# Fitting a nanobody to a bacterial PqqD family protein

A tyrosine on a beta strand marks the binding site of this target, a bacterial PqqD family protein. Hydrophobic side chains lie beside it, with acidic ones around the rim.

Target sequence: MDLNKKVKFADMVFAQEVDGEMVLLDMNSENYFGLDAVGTDIWVAMQQKKNLQEVLESLLEQYDVEEEVIKQDLEAFVHKLVESGLVEVVA

Starting nanobody: EVQLVESGGGLVQPGGSLTLSCAASGFTFSDYNMAWYRQAPGKKRELVAFIYSDGRTIYMDSVKGRFTISRDNAKNSVYLQMNSLRAEDTAVYYCAAYAGYFSAASWGQGTLVTVSS

Folding the sequences together gives this model.
């Protein structure tokens, strides 16, 4: 996955954090996507950063794990969001 | 087969109260997250409240403080206690069930709530 790319969020997503976890509900599809603590941190970083490379850099500062592990987790997470219709990867 | 049956809808005066029930079958109820949605005439269906399998709850701002979602895993049921009802709460109310962390909803047939003088 090209980390210089950005994500575009679906227009009508309800997002609510509860105890470090997150509920994502797509109001158009009415599909549910639950995030654990790590997924919540990734989602929040994606709202704040310009591209996926900056998201990766943010996660590396926050978590004491090898870069390849975080990169694989980030890529898997984004893939799941695209599959669920919650985001789209754009230039 | 997931089955959800809502009940308890009816006509109620503004300021009144009503309890909706949703009886679930065909799945392991204690593993599912549950929600209430509502659809007013001519409008898109909208979330009202959500309850995790472990009992943690989420409410939309329009109903917070007035509505309470709860579940009884022994009875395979989810409830919506609606207090201080307003005309704007008039809608068909739907129970929804979500499996796991990545799920489309399973839906009930809905129950009509009319808030009118």
């Amino acid at each position: 996955m090209d980390l210089n790319k950005k994500v575009k969020f679906a227009d009508m997503v309800f997002a609510q954090e509860v105890d470090g976890e997150m509920v994502l509900l797509d109001m158009n599809s009415e599909n549910y996507f639950g995030l654990d603590a790590v997924g919540t941190d990734i989602w929040v970083a994606m709202q704040q950063k310009k591209n996926l490379q900056e998201v990766l850099e943010s996660l590396l500062e926050q978590y004491d794990v090898e870069e390849e592990v975080i990169k694989q987790d980030l890529e898997a997470f984004v893939h799941k969001l695209v599959e669920s219709g919650l985001v789209e990867v754009v230039a | 087969e997931v089955q959800l049956v809502e009940s308890g809808g009816g006509l109620v005066q503004p300021g009144g109260s009503l309890t909706l029930s949703c009886a679930a079958s065909g799945f392991t109820f204690s593993d599912y997250n549950m929600a209430w949605y509502r659809q007013a005439p001519g409008k898109k269906r909208e979330l009202v409240a959500f309850i995790y399998s472990d009992g943690r709850t989420i409410y939309m701002d329009s109903v917070k403080g007035r509505f309470t979602i709860s579940r009884d895993n022994a009875k395979n049921s989810v409830y919506l206690q609606m207090n201080s009802l307003r005309a704007e709460d008039t809608a068909v109310y739907y129970c929804a069930a979500y499996a796991g962390y990545f799920s489309a909803a399973s839906w009930g047939q809905g129950t009509l709530v009319t808030v009118s003088s």

That tyrosine is the target's Y32. The binder's CDR3 loop runs along its strand, while CDR2 covers target F14, V18 and V23. Numbering is sequential along each chain rather than by an antibody scheme.

All structures and effects on binding here are computed, not measured. Each candidate makes replacements in the parent sequence, the best binder so far.

## The central strand and its hydrophobic neighbours

What does Y to F at position 98 do in CDR3? Computed binding goes down sharply, and the candidate cannot be placed reliably. Binder Y98 rests against target L25 and Y32 and hydrogen-bonds to the E30 backbone. Phenylalanine lacks only the hydroxyl, which suggests that this bond matters.

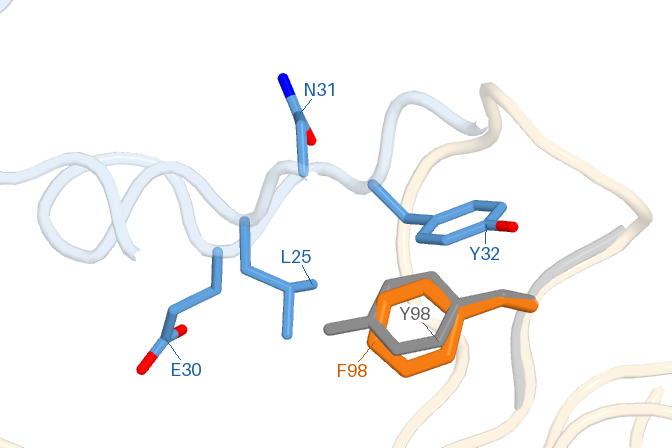
Y to F at position 98, overlaid on the parent's pose, with the old side chain gray, the new one orange and target L25, E30, N31 and Y32 blue. Only one of the repeated predictions is pictured each time, with dashes for its possible hydrogen bonds; some don't hold up in repeat predictions, and the text doesn't count them.

How about I to T at position 58 with F to M at position 102? Predicted affinity decreases greatly, with no dependable binding mode. In CDR2, I58 covers target F14, Q16, V18 and V23; in CDR3, F102 meets target F33. A smaller polar residue or a lost ring could each weaken the packing.

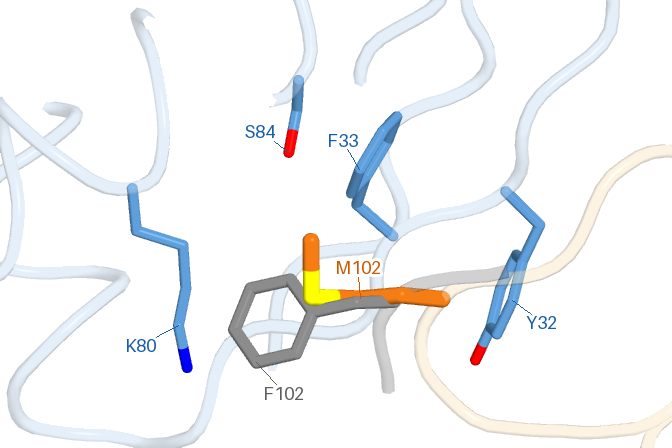
F to M at position 102, with target Y32, F33, K80 and S84.

What follows from F to W at position 102? Computed binding goes up. Tryptophan keeps the contact with target F33, reaches the helix residues K80 and S84, and hydrogen-bonds to the G34 backbone. Its larger ring seems to span the gap between strand and helix. W102 joins the parent sequence.

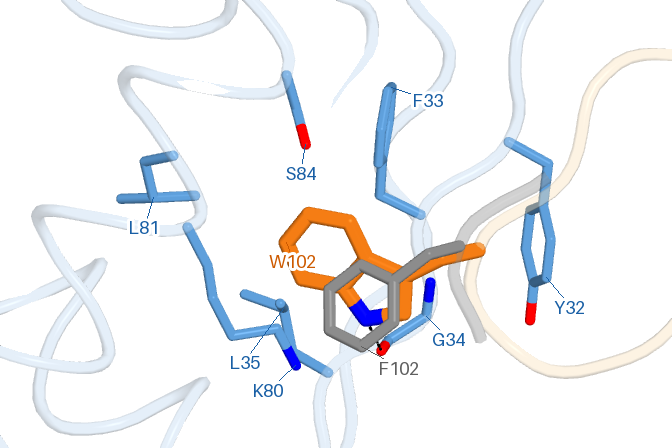
F to W at position 102, with target F33, G34, K80 and S84.

## CDR2, the acidic rim and the CDR3 tip

What happens with F to V at position 50 and Y to W at position 52? Predicted affinity decreases steeply, leaving the placement uncertain. Both original CDR2 rings touch target V23, with binder F50 also reaching Y32 and binder Y52 reaching V18. Shrinking one while enlarging the other may spoil their joint fit.

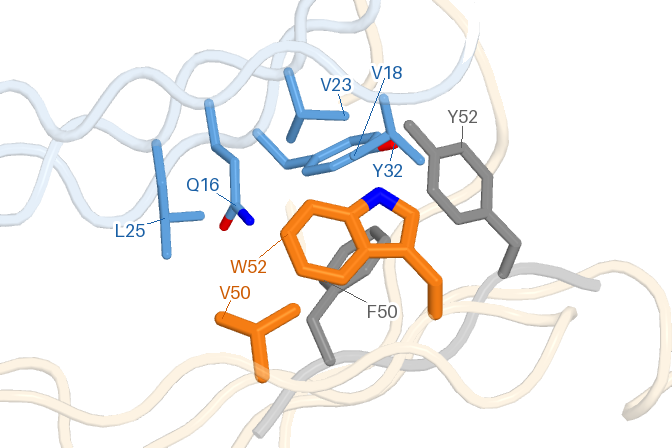
F to V at position 50 and Y to W at position 52, with target V18, V23 and Y32.

And R to G at position 56 with G to L at position 100? Computed binding goes far down, and no reliable complex emerges. In the parent sequence, CDR2's R56 lies against target V18 and forms a salt bridge with D19 (initially with E21), while CDR3's G100 only grazes target Y32. Lost charge pairing or added bulk could be responsible.

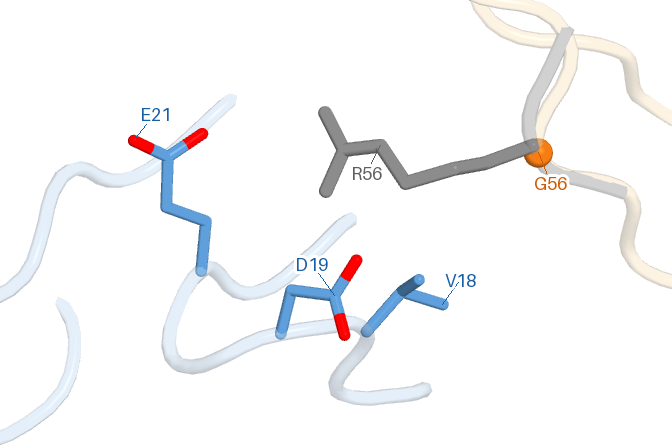
R to G at position 56, with target V18, D19 and E21.

How do G to W at position 100 and S to I at position 103 fare? Predicted affinity decreases markedly, without a settled placement. Binder S103 pairs with target Y32 through a backbone hydrogen bond. Isoleucine could make that bond too, so the larger side chains may instead distort CDR3.

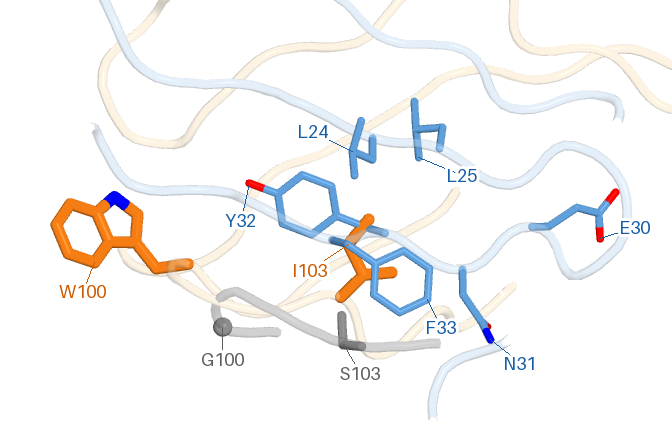
G to W at position 100 and S to I at position 103, overlaid on the parent's pose, with target N31, Y32 and F33.

What does R to S at position 56 do alone? Computed binding goes down heavily, and the binder's position is uncertain. Serine is short and neutral, so it cannot reproduce arginine's salt bridge to target D19 and probably covers less of V18.

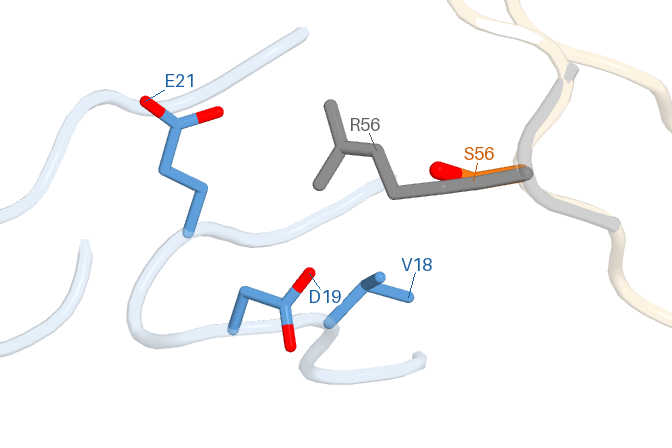
R to S at position 56, overlaid on the parent's pose, with target V18, D19 and E21.

What if Y to K at position 52 accompanies R to S at position 56? Predicted affinity increases. K52 trades tyrosine's packing against target V18 and V23 for a salt bridge with E21, while S56 only brushes target V18 and D19. Binder F50 gains target L25, binder L47 loses target F14, and binder D54 comes near the like-charged target D19.

Since serine alone is unfavorable, lysine appears to compensate, perhaps by restoring positive charge at the acidic rim. Both replacements are carried forward.

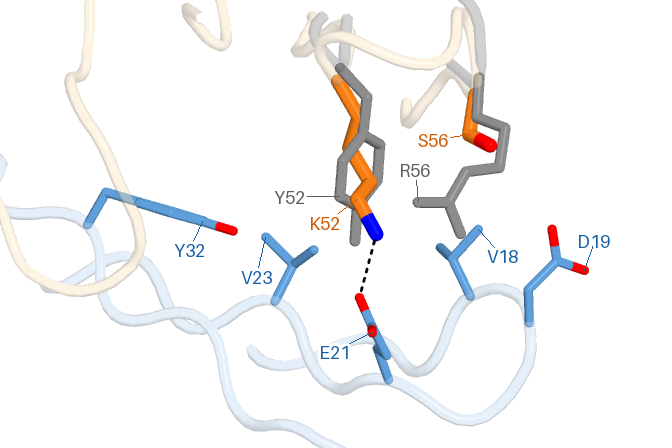
Y to K at position 52 and R to S at position 56, with target V18, D19, E21 and V23.

## Around the target's tyrosine

What comes of F to Y at position 50 with Y to K at position 98? Computed binding goes down sharply, and the binder docks differently. Both original rings flank target L25 and Y32. Now Y50 hydrogen-bonds to target D36, while K98 touches D36 and pairs with target E21. These polar contacts apparently cannot make up for the aromatic packing.

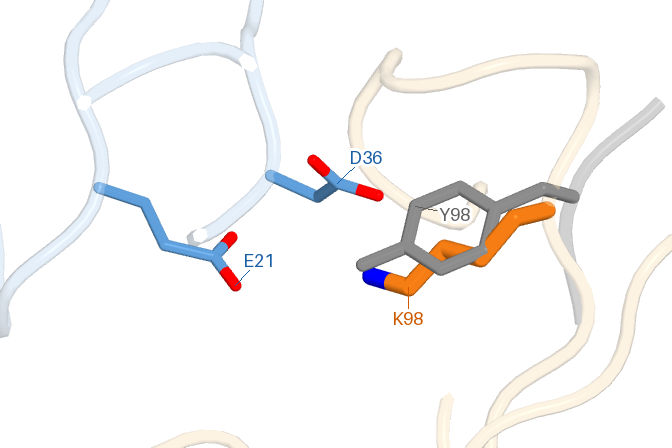
Y to K at position 98, with the parent overlaid on the new pose beside target E21 and D36.

How does Y to F at position 98 behave in this parent sequence? Predicted affinity again decreases greatly, with no trustworthy placement. The ring could still meet target L25, N31 and Y32, so the missing hydrogen bond to the E30 backbone remains the likely cause.

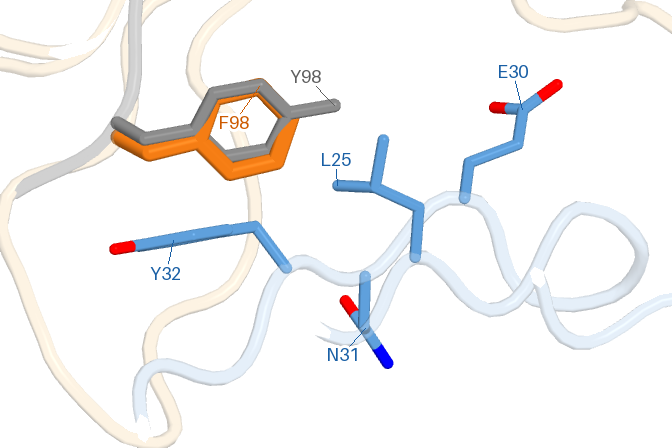
Y to F at position 98, with target L25, E30, N31 and Y32.

What about F to M at position 50 plus Y to L at position 101? Computed binding goes far down, and the complex is poorly defined. Binder F50 sits against target V23, L25 and Y32, while CDR3's Y101 touches target G34 and bonds to its backbone. Either lost ring might account for the drop.

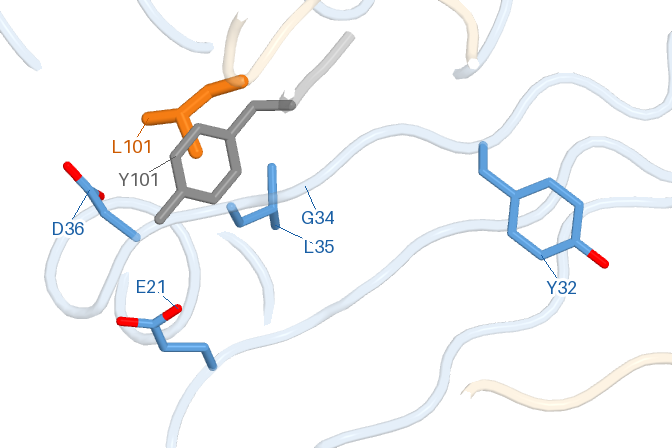
Y to L at position 101, with target Y32, G34 and L35.

What is the effect of G to M at position 100? Predicted affinity decreases steeply, with no clear binding mode. Glycine's faint contact with target Y32 does not explain this. The loop may need a backbone shape that glycine adopts most easily.

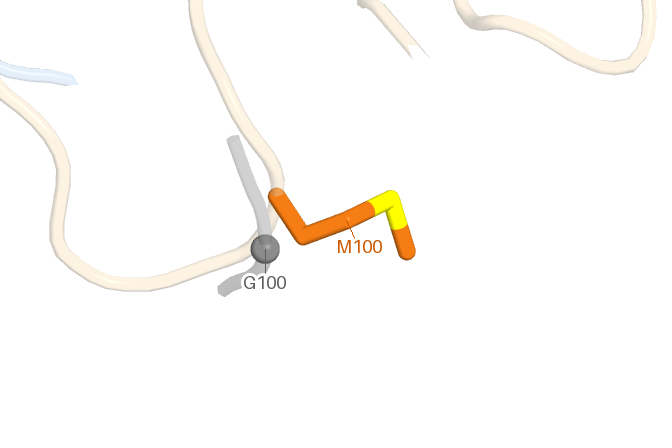
G to M at position 100, with no target residue near enough to draw.

And G to W at position 100 with A to Y at position 104? Computed binding goes down greatly, leaving the docking in doubt. The original CDR3 residues only skim target Y32 and N31, respectively. Losing glycine may again disturb the loop, though the two effects cannot be separated.

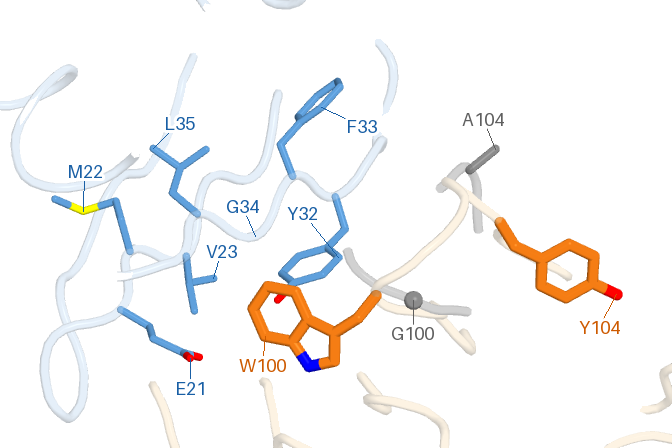
G to W at position 100 and A to Y at position 104, overlaid on the parent's pose, with target V23, Y32 and F33.

Where do K to F at position 52 and W to F at position 102 lead? Predicted affinity decreases sharply, and the placement is unreliable. Phenylalanine cannot form lysine's salt bridge with target E21, and it offers less surface than tryptophan to target F33, L35, K80 and S84. Both losses may contribute.

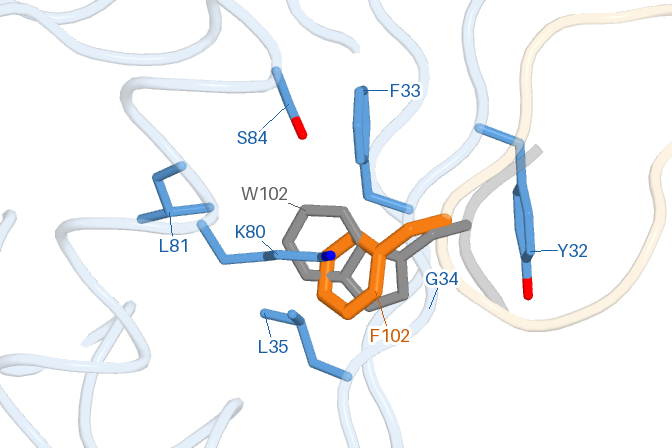
W to F at position 102, with target F33, L35, K80 and S84.

What happens with N to A at position 33 and Y to A at position 101? Computed binding goes up. In CDR1, A33 settles against target Y32, which asparagine hardly reaches. Binder A101 also meets Y32, giving up the contacts with target G34.

Binder K52 gains packing and a backbone hydrogen bond at target V18, and W102 gains a backbone bond with target Y32, although Y98 loses target L25. Smaller side chains may allow a closer fit. Both alanines enter the parent sequence.

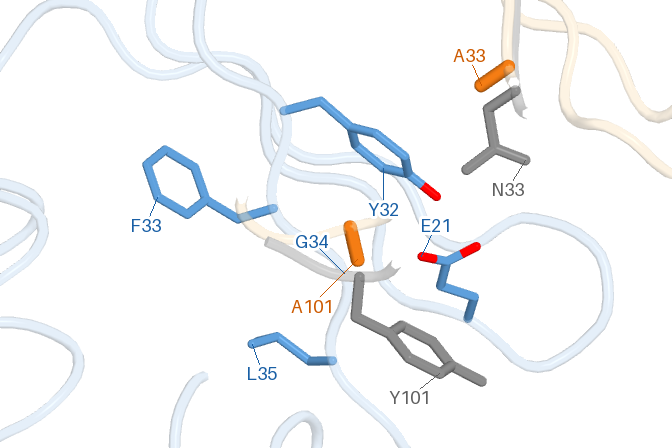
N to A at position 33 and Y to A at position 101, with target Y32, F33 and G34.

How does F to Y at position 50 fare alone? Predicted affinity decreases greatly, without a dependable complex. Binder F50 nestles among target V23, L25 and Y32, where an added hydroxyl probably lacks room or a hydrogen-bond partner.

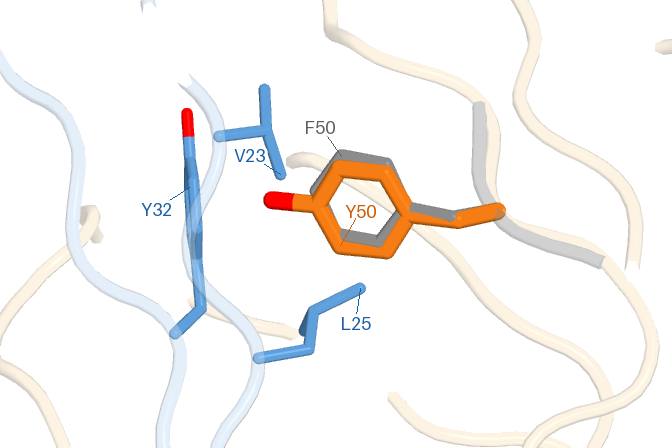
F to Y at position 50, overlaid on the parent's pose, with target V23, L25 and Y32.

## The flanks of CDR2 and CDR3

What do D to G at position 54 and S to T at position 103 bring? Predicted affinity increases. In CDR2, G54 makes no lasting contact but removes a negative charge near target D19. Binder T103 keeps the backbone bond with target Y32, and A101 gains target F33. Relief of repulsion is plausible, though neither replacement is tested alone. Both are kept.

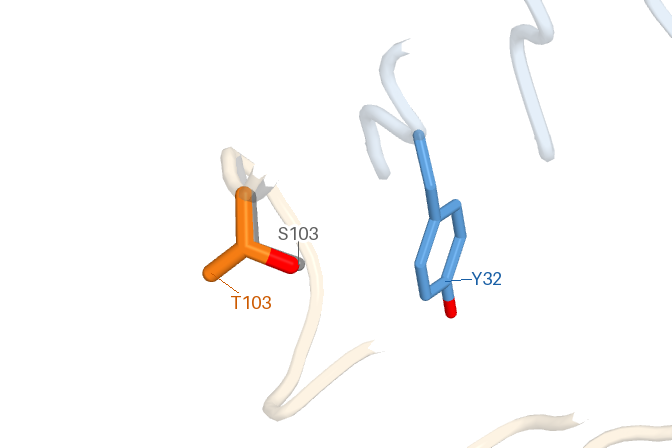
S to T at position 103, with target Y32.

What about K to R at position 52 with Y to N at position 98? Computed binding goes down steeply, and the binding mode is uncertain. Arginine keeps the charge but may fit target V18 and E21 differently. Asparagine lacks the ring that meets target N31 and Y32, and is probably too short to reach the E30 backbone.

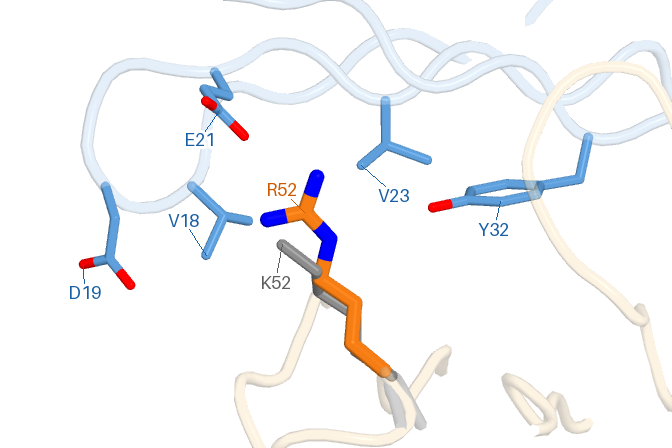
K to R at position 52, with target V18, D19 and E21.

How do I to M at position 58 and A to T at position 104 fare? Predicted affinity decreases. M58 keeps isoleucine's partners and adds target L25, while T104 hydrogen-bonds to target N31. Binder Y98 regains L25, framework Y37 shifts from target E30 to M27, and A101 loses target F33. These mixed changes do not clearly explain the decline.

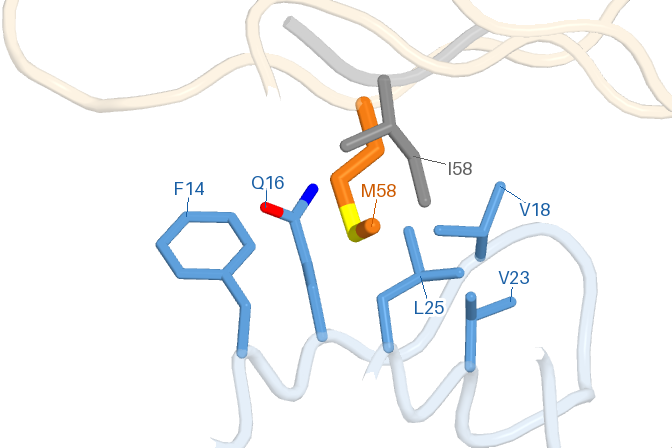
I to M at position 58, with target F14, Q16, V18, V23 and L25.

## The whole interface

The best design carries A33, K52, G54, S56, A101, W102 and T103. Its predicted affinity is far above that of the starting nanobody, and its interface is modelled with confidence.

Final sequence: EVQLVESGGGLVQPGGSLTLSCAASGFTFSDYAMAWYRQAPGKKRELVAFIKSGGSTIYMDSVKGRFTISRDNAKNSVYLQMNSLRAEDTAVYYCAAYAGAWTAASWGQGTLVTVSS

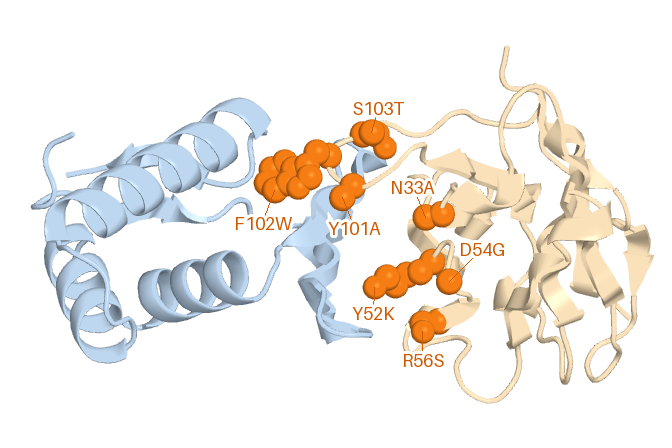
The final complex, with the target pale blue, the binder pale orange and side chains that differ from the start as orange spheres.

The predictions favor a binder that surrounds target Y32 with a nonpolar ring at position 50 and a tyrosine at 98, whose hydroxyl can reach the target's E30 backbone. Binder W102 and T103 bond to the central strand's backbone, with the large tryptophan extending to the helix. Alanines at 33 and 101 are favored as a pair.

At the acidic rim, the models prefer lysine at 52 facing target E21, and possibly no negative charge at 54. Binder I58 and framework L47 and M60 cover the hydrophobic patch, while framework R45 pairs with target E30.

The predictions argue against replacing glycine at 100, adding a hydroxyl at 50, removing the one at 98, or dropping the positive charge at 56 without supplying another nearby.